# Designing a minibinder against a RidA family protein

The target is a RidA family protein from Streptomyces sviceus.

Target sequence: MSELTRIPAPDGVAPAAQYSHVVLGRGRFVAVSGQVAVDEDGKVVGEGDAAAQARQVFENLRRCLAAAGATFDEVLKLTYFVTDMAHLPAIRAARAAHIPDARLPAGDRGVRRGGRVNRRPQQARGA

Starting binder sequence: SLTEEELNAPVFPEFGSFEELFEHIVSRIEEKLGEKLSEEQRDITREALEHEVLVHGKENITKRDVNNLVFKLALFFSGKAPFYIIAVAPVPN

The predicted pose of the binder on its target:
């Protein structure tokens, strides 16, 4: 039986509010291609509505994981790319429906930049 | 429009390297958007392609996989889909 071991705040590392610092796993790994808020027909769901968009993305992730026999309980790492840091609360709310805080995966808080050439979103660091 | 056989064909015999495929993907996204990608958008595209290599294995990335990546990143960079989220999980037996 493979289970994830989480070390949210190892000795000498300040606790993180929105992710675990270390998550250990063993066994085969599923990597899920990046998900956007489209339905099974490729149509954008919830355009202009960040909460609806985030819910659709997490439902897509759930379906991809389920196809591999996994649930969010097994997720080792989530990487969030966002066009605007103001959208992070929508992600956190949608994520909370699937992952309780005690089981948060390791966070990737890389640069979260997107959008059009004529617009510069704030640099995103963290999810 | 491509047949199922063409969509399922591996891409790396056609591309000599990861970098050649990456520049092809950037070019196709730019064509869909009608504008050049910023350096940050190029960095995100590279990270996404590196993840696709993890998902599929380099030898197994198909034209369909490339088309799907171009589609999703074009939606993301256009702002129509403001989230692009990647997950990794071990699979229990």
């Amino acid at each position: 039986m493979s289970e994830l071991t989480r070390i949210p705040a190892p000795d000498g590392v300040a606790p993180a509010a929105q992710y675990s610092h270390v998550v250990l796993g063993r066994g085969r790994f599923v990597a899920v291609s990046g998900q956007v808020a489209v339905d099974e027909d490729g149509k954008v769901v919830g355009e202009g509505d960040a909460a609806a968009q985030a819910r659709q993305v997490f439902e897509n992730l759930r379906r991809c994981l389920a196809a591999a026999g996994a649930t969010f309980d097994e997720v080792l790492k989530l990487t969030y790319f966002v066009t605007d840091m103001a959208h992070l609360p929508a992600i956190r709310a949608a994520r909370a429906a699937h992952i309780p805080d005690a089981r948060l995966p390791a966070g990737d808080r890389g640069v979260r930049r997107g959008g059009r050439v004529n617009r510069r979103p704030q640099q995103a660091r963290g999810a | 429009s491509l047949t199922e056989e063409e969509l399922n064909a591996p891409v790396f015999p056609e591309f000599g390297s990861f970098e050649e495929l990456f520049e092809h993907i950037v070019s196709r996204i730019e064509e869909k958007l009608g504008e050049k990608l910023s350096e940050e958008q190029r960095d995100i595209t590279r990270e996404a392609l590196e993840h696709e290599v993890l998902v599929h294995g380099k030898e197994n990335i198909t034209k369909r996989d490339v088309n799907n990546l171009v589609f999703k990143l074009a939606l993301f960079f256009s702002g129509k889909a403001p989230f692009y989220i990647i997950a990794v999980a071990p699979v229990p037996n």

All structures and effects on binding described here come from prediction, not from laboratory measurement.

## 1. L75K

Modelling L75K suggests poorer binding than the starting design, our first incumbent. Leu75, in the binder's fourth helix, rests against the target's Val44, and lysine still reaches it. A flexible, charged chain is probably a poorer partner for this nonpolar spot. Leucine stays.

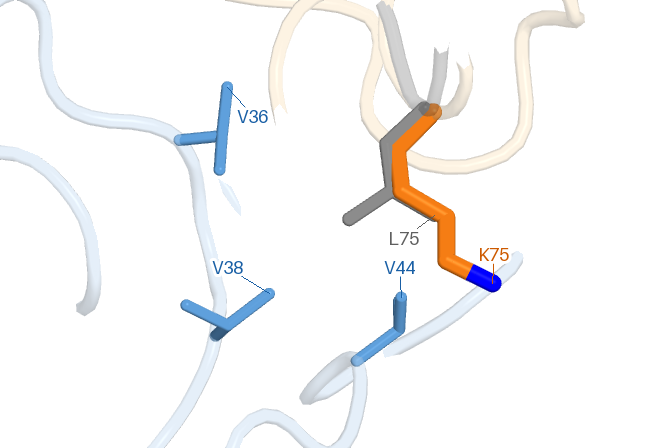
The L75K swap near target Val36, Val38 and Val44, with the old side chain gray, the new one orange and target residues blue. Each close-up shows one of several predicted models, with close polar atoms joined by dashes; the discussion ignores those that don't recur across predictions.

## 2. Y84Q

The predicted affinity with Y84Q is badly compromised. Tyr84, on the binder's strand, lies against target Gly34, Val36 and Phe81. Glutamine keeps the first two contacts and the backbone hydrogen bond to Phe81, but no longer packs against that residue. Binder Ile86 picks up contacts with Gly34 and Phe81, apparently a poor substitute for the aromatic ring, so we keep tyrosine.

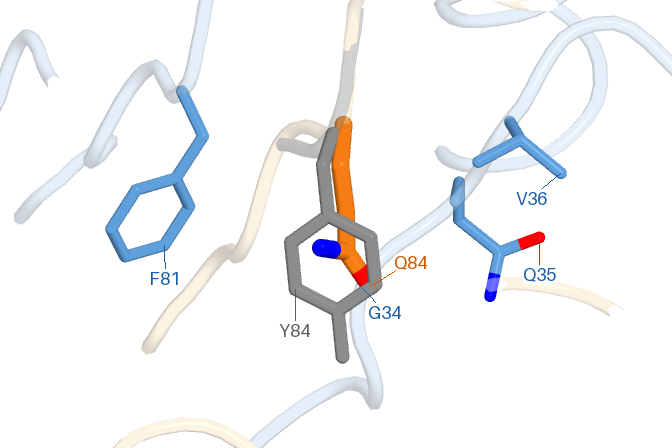
The Y84Q swap with target Gly34, Gln35, Val36 and Phe81.

## 3. F83W

For F83W, the computed call is much weaker binding than the incumbent. Phe83, on the binder's strand, sits among target Ala50, Gln53, Ala54, Val82, His87 and Ile91. Tryptophan occupies the same pocket, also reaches Val57 and hydrogen-bonds to the Ala50 backbone. These additions do not explain the decline; the larger ring may simply crowd the site. The swap is dropped.

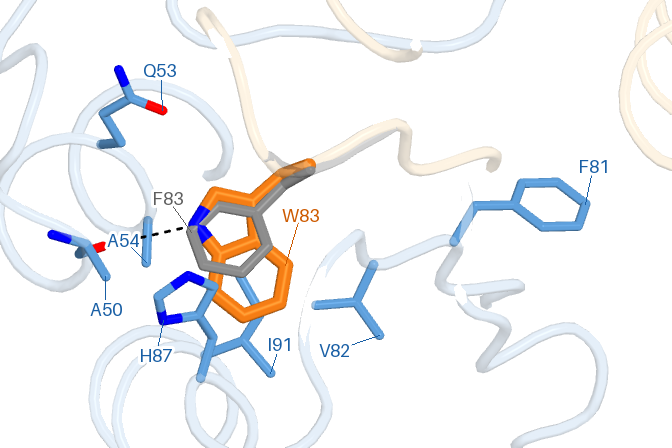
The F83W swap among target Ala50, Gln53, Ala54, Val82, His87 and Ile91.

## 4. F83N

Swapping in F83N is expected to leave binding about as good as before. Of the phenylalanine's target partners, asparagine retains only Ile91, and binder Leu54 also loses target Ala31. It is surprising that this costs so little. Taken with tryptophan, it suggests that overfilling the pocket matters more than underfilling it. Phenylalanine remains.

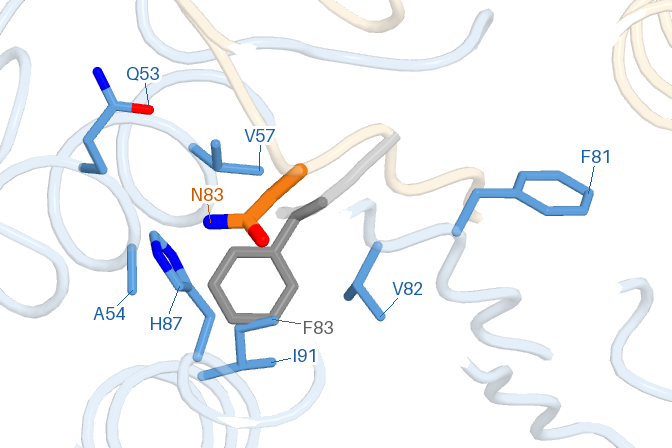
The F83N swap with target Gln53, Ala54, Val57, Val82, His87 and Ile91.

## 5. F76R

Modelling F76R points to far poorer binding. From the binder's fourth helix, Phe76 covers target Phe81, Val82 and Thr83. Arginine holds only Phe81, adding a hydrogen bond to its backbone. The nearby binder loop loosens too: Ala81 loses target Val36, and Pro82 loses its contact with target Gln53 and its backbone bond to Thr83. The ring seems to support that loop as well as cover the target, and we keep it.

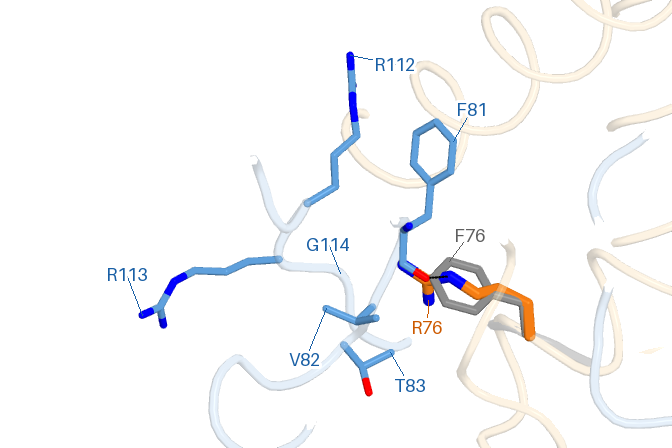
The F76R swap with target Phe81, Val82, Thr83 and Arg112 to Gly114.

## 6. E52Y

Expected affinity is reduced with E52Y. Glu52, in the binder's third helix, hydrogen-bonds to target Ser33, whereas tyrosine finds no lasting partner. Binder His51 also loses its bond to the target's Val32 backbone, and binder Pro82 leaves target His87. The bulky ring probably disrupts a small polar network, so glutamate stays.

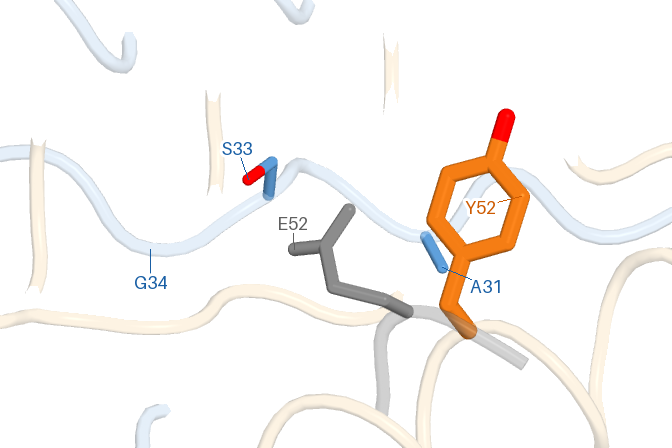
The E52Y swap beside target Ala31, Ser33 and Gly34.

## 7. K36E

The predicted call on K36E is essentially no change. Lys36, in a binder loop, only grazes target Val117, and glutamate makes no persistent contact. Charge seems to matter little this far out, and the incumbent stands.

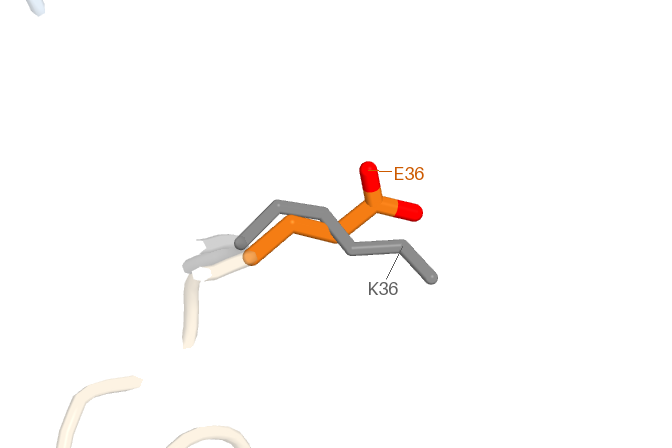
The K36E swap, with no target residue close enough to draw.

## 8. P82L

Swapping in P82L should, by prediction, make a stronger binder. Pro82, in the loop just before the binder's strand, touches target Gln53, Thr83 and His87. Leucine gives up packing against Thr83 but reaches Ala50. It keeps the backbone pairing with Thr83 and adds hydrogen bonds from its own backbone to Gln53 and Thr83. Elsewhere, binder Phe76 gains target Gly114, while binder Pro90 loses target Leu4.

Proline restricts the backbone and has no amide hydrogen to donate, so replacing it may let the loop settle more closely against the target. This variant becomes the incumbent.

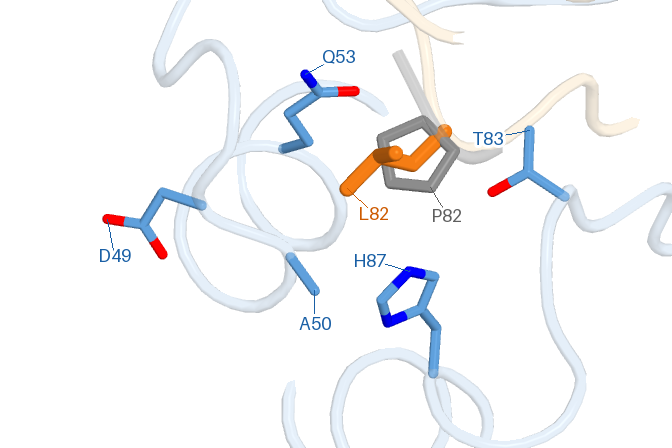
The P82L swap with target Asp49, Ala50, Gln53, Thr83 and His87.

## 9. S1G

Modelling S1G suggests unchanged binding. Neither serine nor glycine at the binder's N-terminus engages the target. A contact appears between binder His51 and target Ala31, with no evident benefit, and we leave the serine in place.

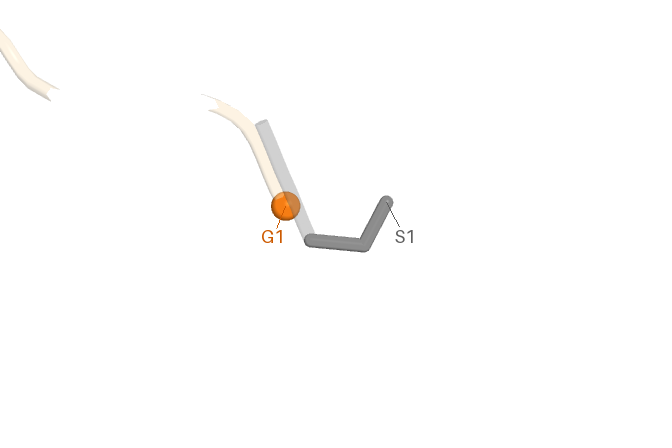
The S1G swap, with no target residue within drawing range.

## 10. E59D

Computed affinity is effectively unaltered by E59D. The swap shortens an acidic side chain in a binder loop, and neither version holds a contact with the target. The incumbent is retained.

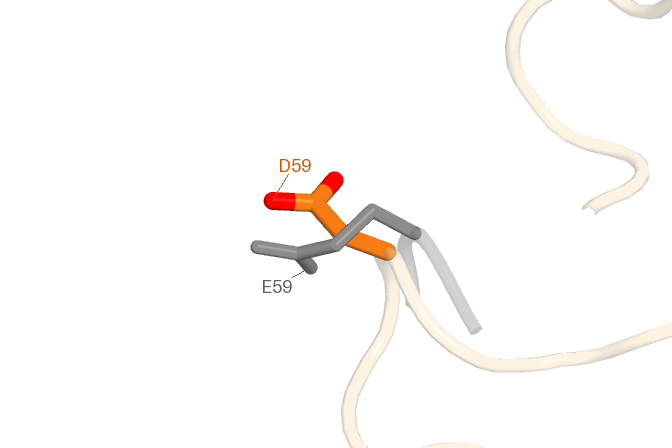
The E59D swap, with no target residue near enough to show.

## 11. V88E

For V88E, the prediction is binding level with the incumbent. Val88, on the binder's strand, makes backbone hydrogen bonds with target Leu76 and Lys77. Glutamate preserves them and touches target Phe29, while a few other contacts reshuffle. The main chain appears to do the work here, which would explain why a charge is tolerated. Valine stays.

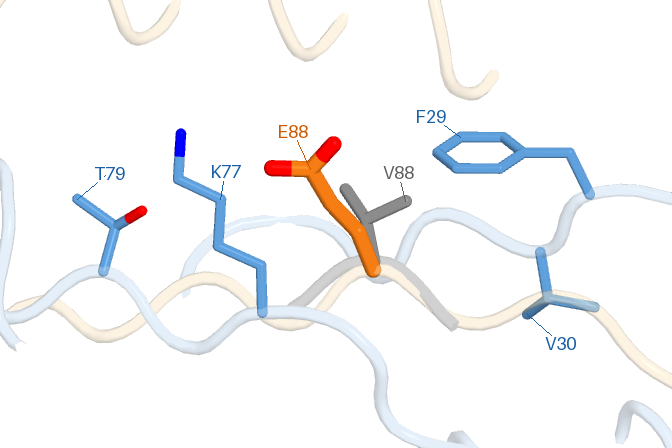
The V88E swap with target Phe29, Val30, Lys77 and Thr79.

## 12. F77V

With F77V swapped in, the binder is expected to perform about equally well. Phe77, in its fourth helix, only brushes target Gly114, and valine loses even that. Binder Pro90 gains target Ser2 and Leu4, to no clear effect. Unlike its neighbour Phe76, this ring looks dispensable, though the swap is not adopted.

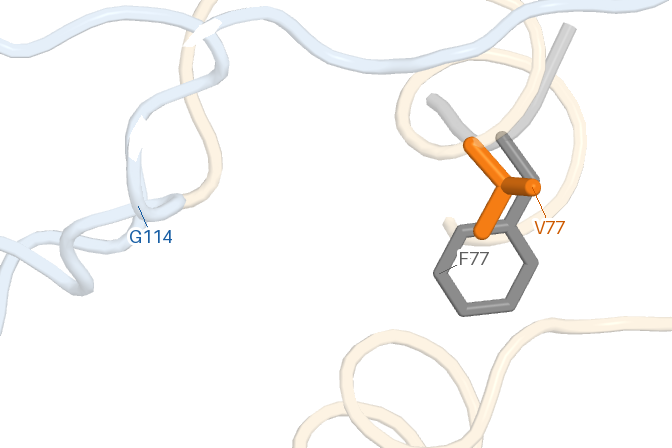
The F77V swap beside target Gly114.

## 13. N68G

Modelling N68G indicates much the same binding. Position 68, in the binder's fourth helix, has no lasting hold on the target with either residue. Glycine can destabilize a helix, but no penalty shows here. We keep asparagine.

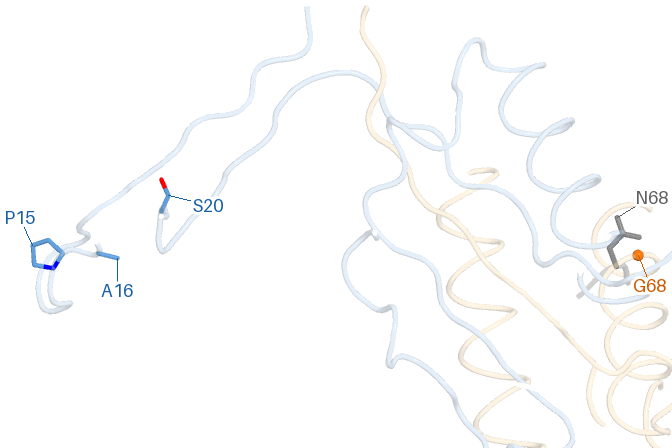
The N68G swap with target Pro15, Ala16 and Ser20.

## 14. L82F

Predicted affinity holds roughly steady with L82F. In this binder loop, phenylalanine keeps leucine's contacts with target Ala50, Gln53 and His87 and extends to Gly48 and Asp49. It loses one hydrogen bond to target Thr83, though the backbone pairing survives. There seems to be room for a ring but no net reward, so leucine stays.

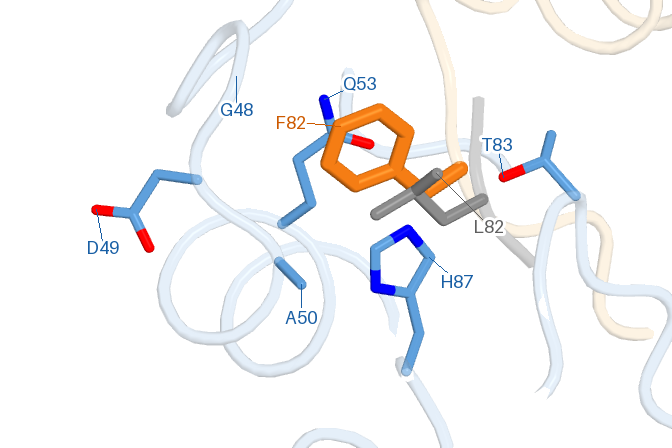
The L82F swap with target Gly48, Asp49, Ala50, Gln53, Thr83 and His87.

## 15. K72L

The computed call for K72L is weaker binding. Lys72, in the binder's fourth helix, lies along target Val36 and hydrogen-bonds to the Gly34 backbone. Leucine keeps the nonpolar contact but cannot make that bond, the likeliest reason for the decline. A salt bridge between binder Glu47 and target Arg112 also disappears, and a few packing contacts gained elsewhere do not compensate. Lysine is kept.

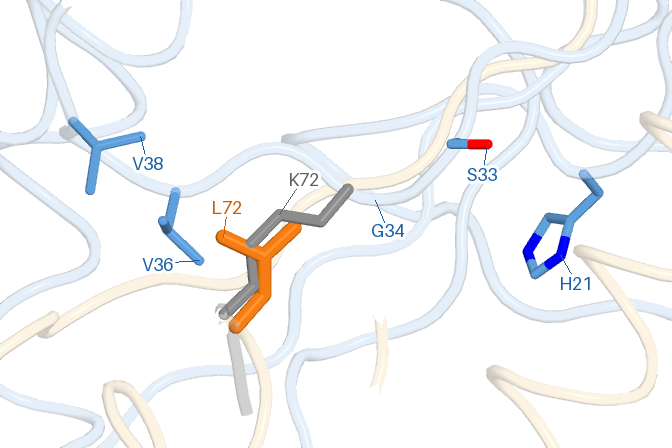
The K72L swap with target His21, Ser33, Gly34, Val36 and Val38.

## 16. L82V

Swapping in L82V is predicted to give a comparable binder. Valine touches target Ala50, Gln53, Thr83 and His87, and keeps the hydrogen bond to Gln53 and the backbone pairing with Thr83. Leucine, phenylalanine and valine all reach Ala50 and bond to Gln53, which proline does not. The earlier gain therefore probably owes more to replacing proline than to any particular shape. Leucine remains.

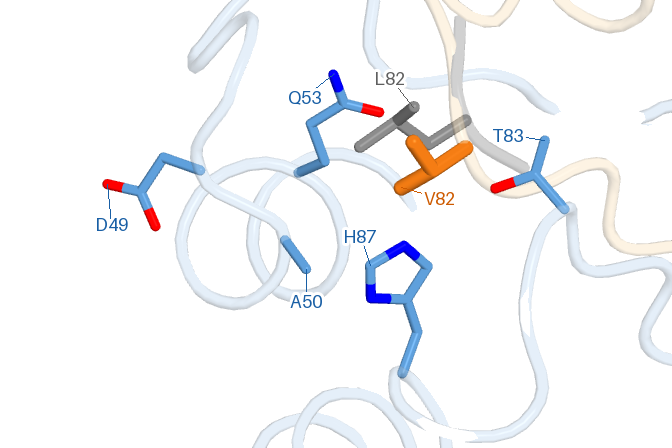
The L82V swap with target Asp49, Ala50, Gln53, Thr83 and His87.

## 17. P90R

Modelling P90R suggests better binding. Pro90, near the end of the binder's strand, touches target Phe29 and Leu76. Arginine keeps Leu76 and forms a backbone-to-backbone hydrogen bond with target Glu74. Binder Leu54 and Val88 take over the contact with Phe29, and binder Val91 trades target Val30 for Ala70.

No salt bridge appears, so the likelier explanation is that a free backbone amide extends the strand pairing, though only arginine is tested here. This variant becomes the incumbent.

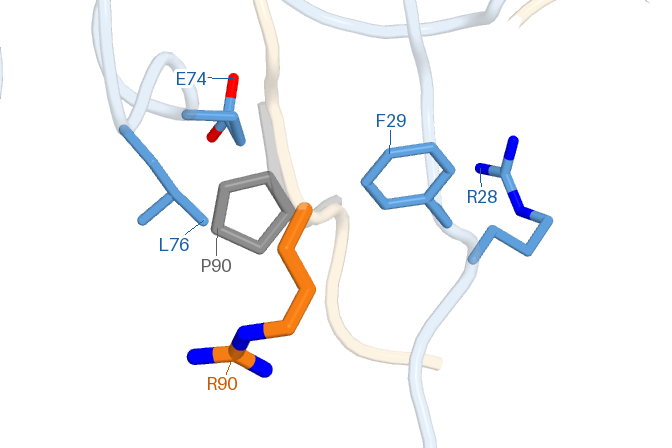
The P90R swap with target Arg28, Phe29, Glu74 and Leu76.

## 18. E47Q

Expected affinity is about the same with E47Q. Glu47, in the binder's third helix, leans on target Phe81 and forms a salt bridge with Arg112. Glutamine keeps the packing and loses the bridge, which suggests that the charge pair contributes little. Glutamate stays.

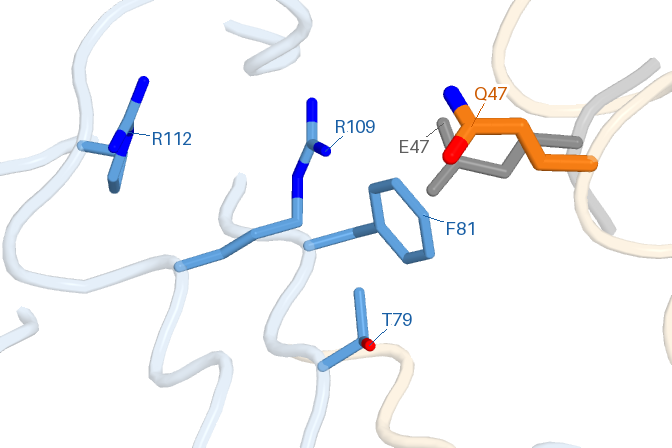
The E47Q swap with target Thr79, Phe81, Arg109 and Arg112.

## The resulting design

The best design carries P82L+P90R. It is predicted to bind far better than the starting design, and its interface is modelled with confidence.

Final binder sequence: SLTEEELNAPVFPEFGSFEELFEHIVSRIEEKLGEKLSEEQRDITREALEHEVLVHGKENITKRDVNNLVFKLALFFSGKALFYIIAVARVPN

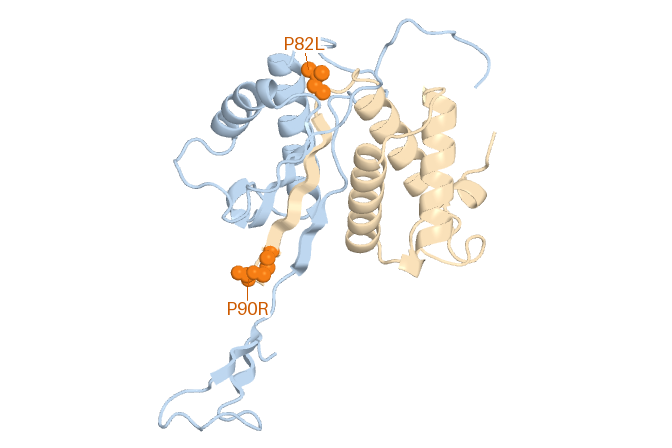
The whole final complex, with the target pale blue, the binder pale orange and the side chains that differ from the start as orange spheres.

## What this target wants from a binder

The predictions favor a binder strand, here residues 83 to 91, whose backbone pairs with target strands on both sides: Arg28 to Val32 on one, Leu76 to Phe81 on the other. Both gains come from replacing a proline in or beside that strand, and both bring new hydrogen bonds from the binder's backbone. Leucine, valine and phenylalanine serve about equally at binder position 82, and arginine serves at 90.

Among binder side chains, the predictions favor aromatic rings at 76 and 84 against target Phe81, and a nonpolar leucine at 75 against target Val44. They also favor two polar anchors, binder Glu52 to target Ser33 and binder Lys72 to the target's Gly34 backbone. Binder position 83 accepts phenylalanine or the smaller asparagine, while the swaps tried at 1, 36, 47, 59, 68, 77 and 88 make little difference.

The changes to avoid, on these predictions, are tryptophan at binder position 83, polar or charged replacements at 75, 76 and 84, proline at 82 or 90, and side chains that give up the hydrogen bonds at 52 and 72.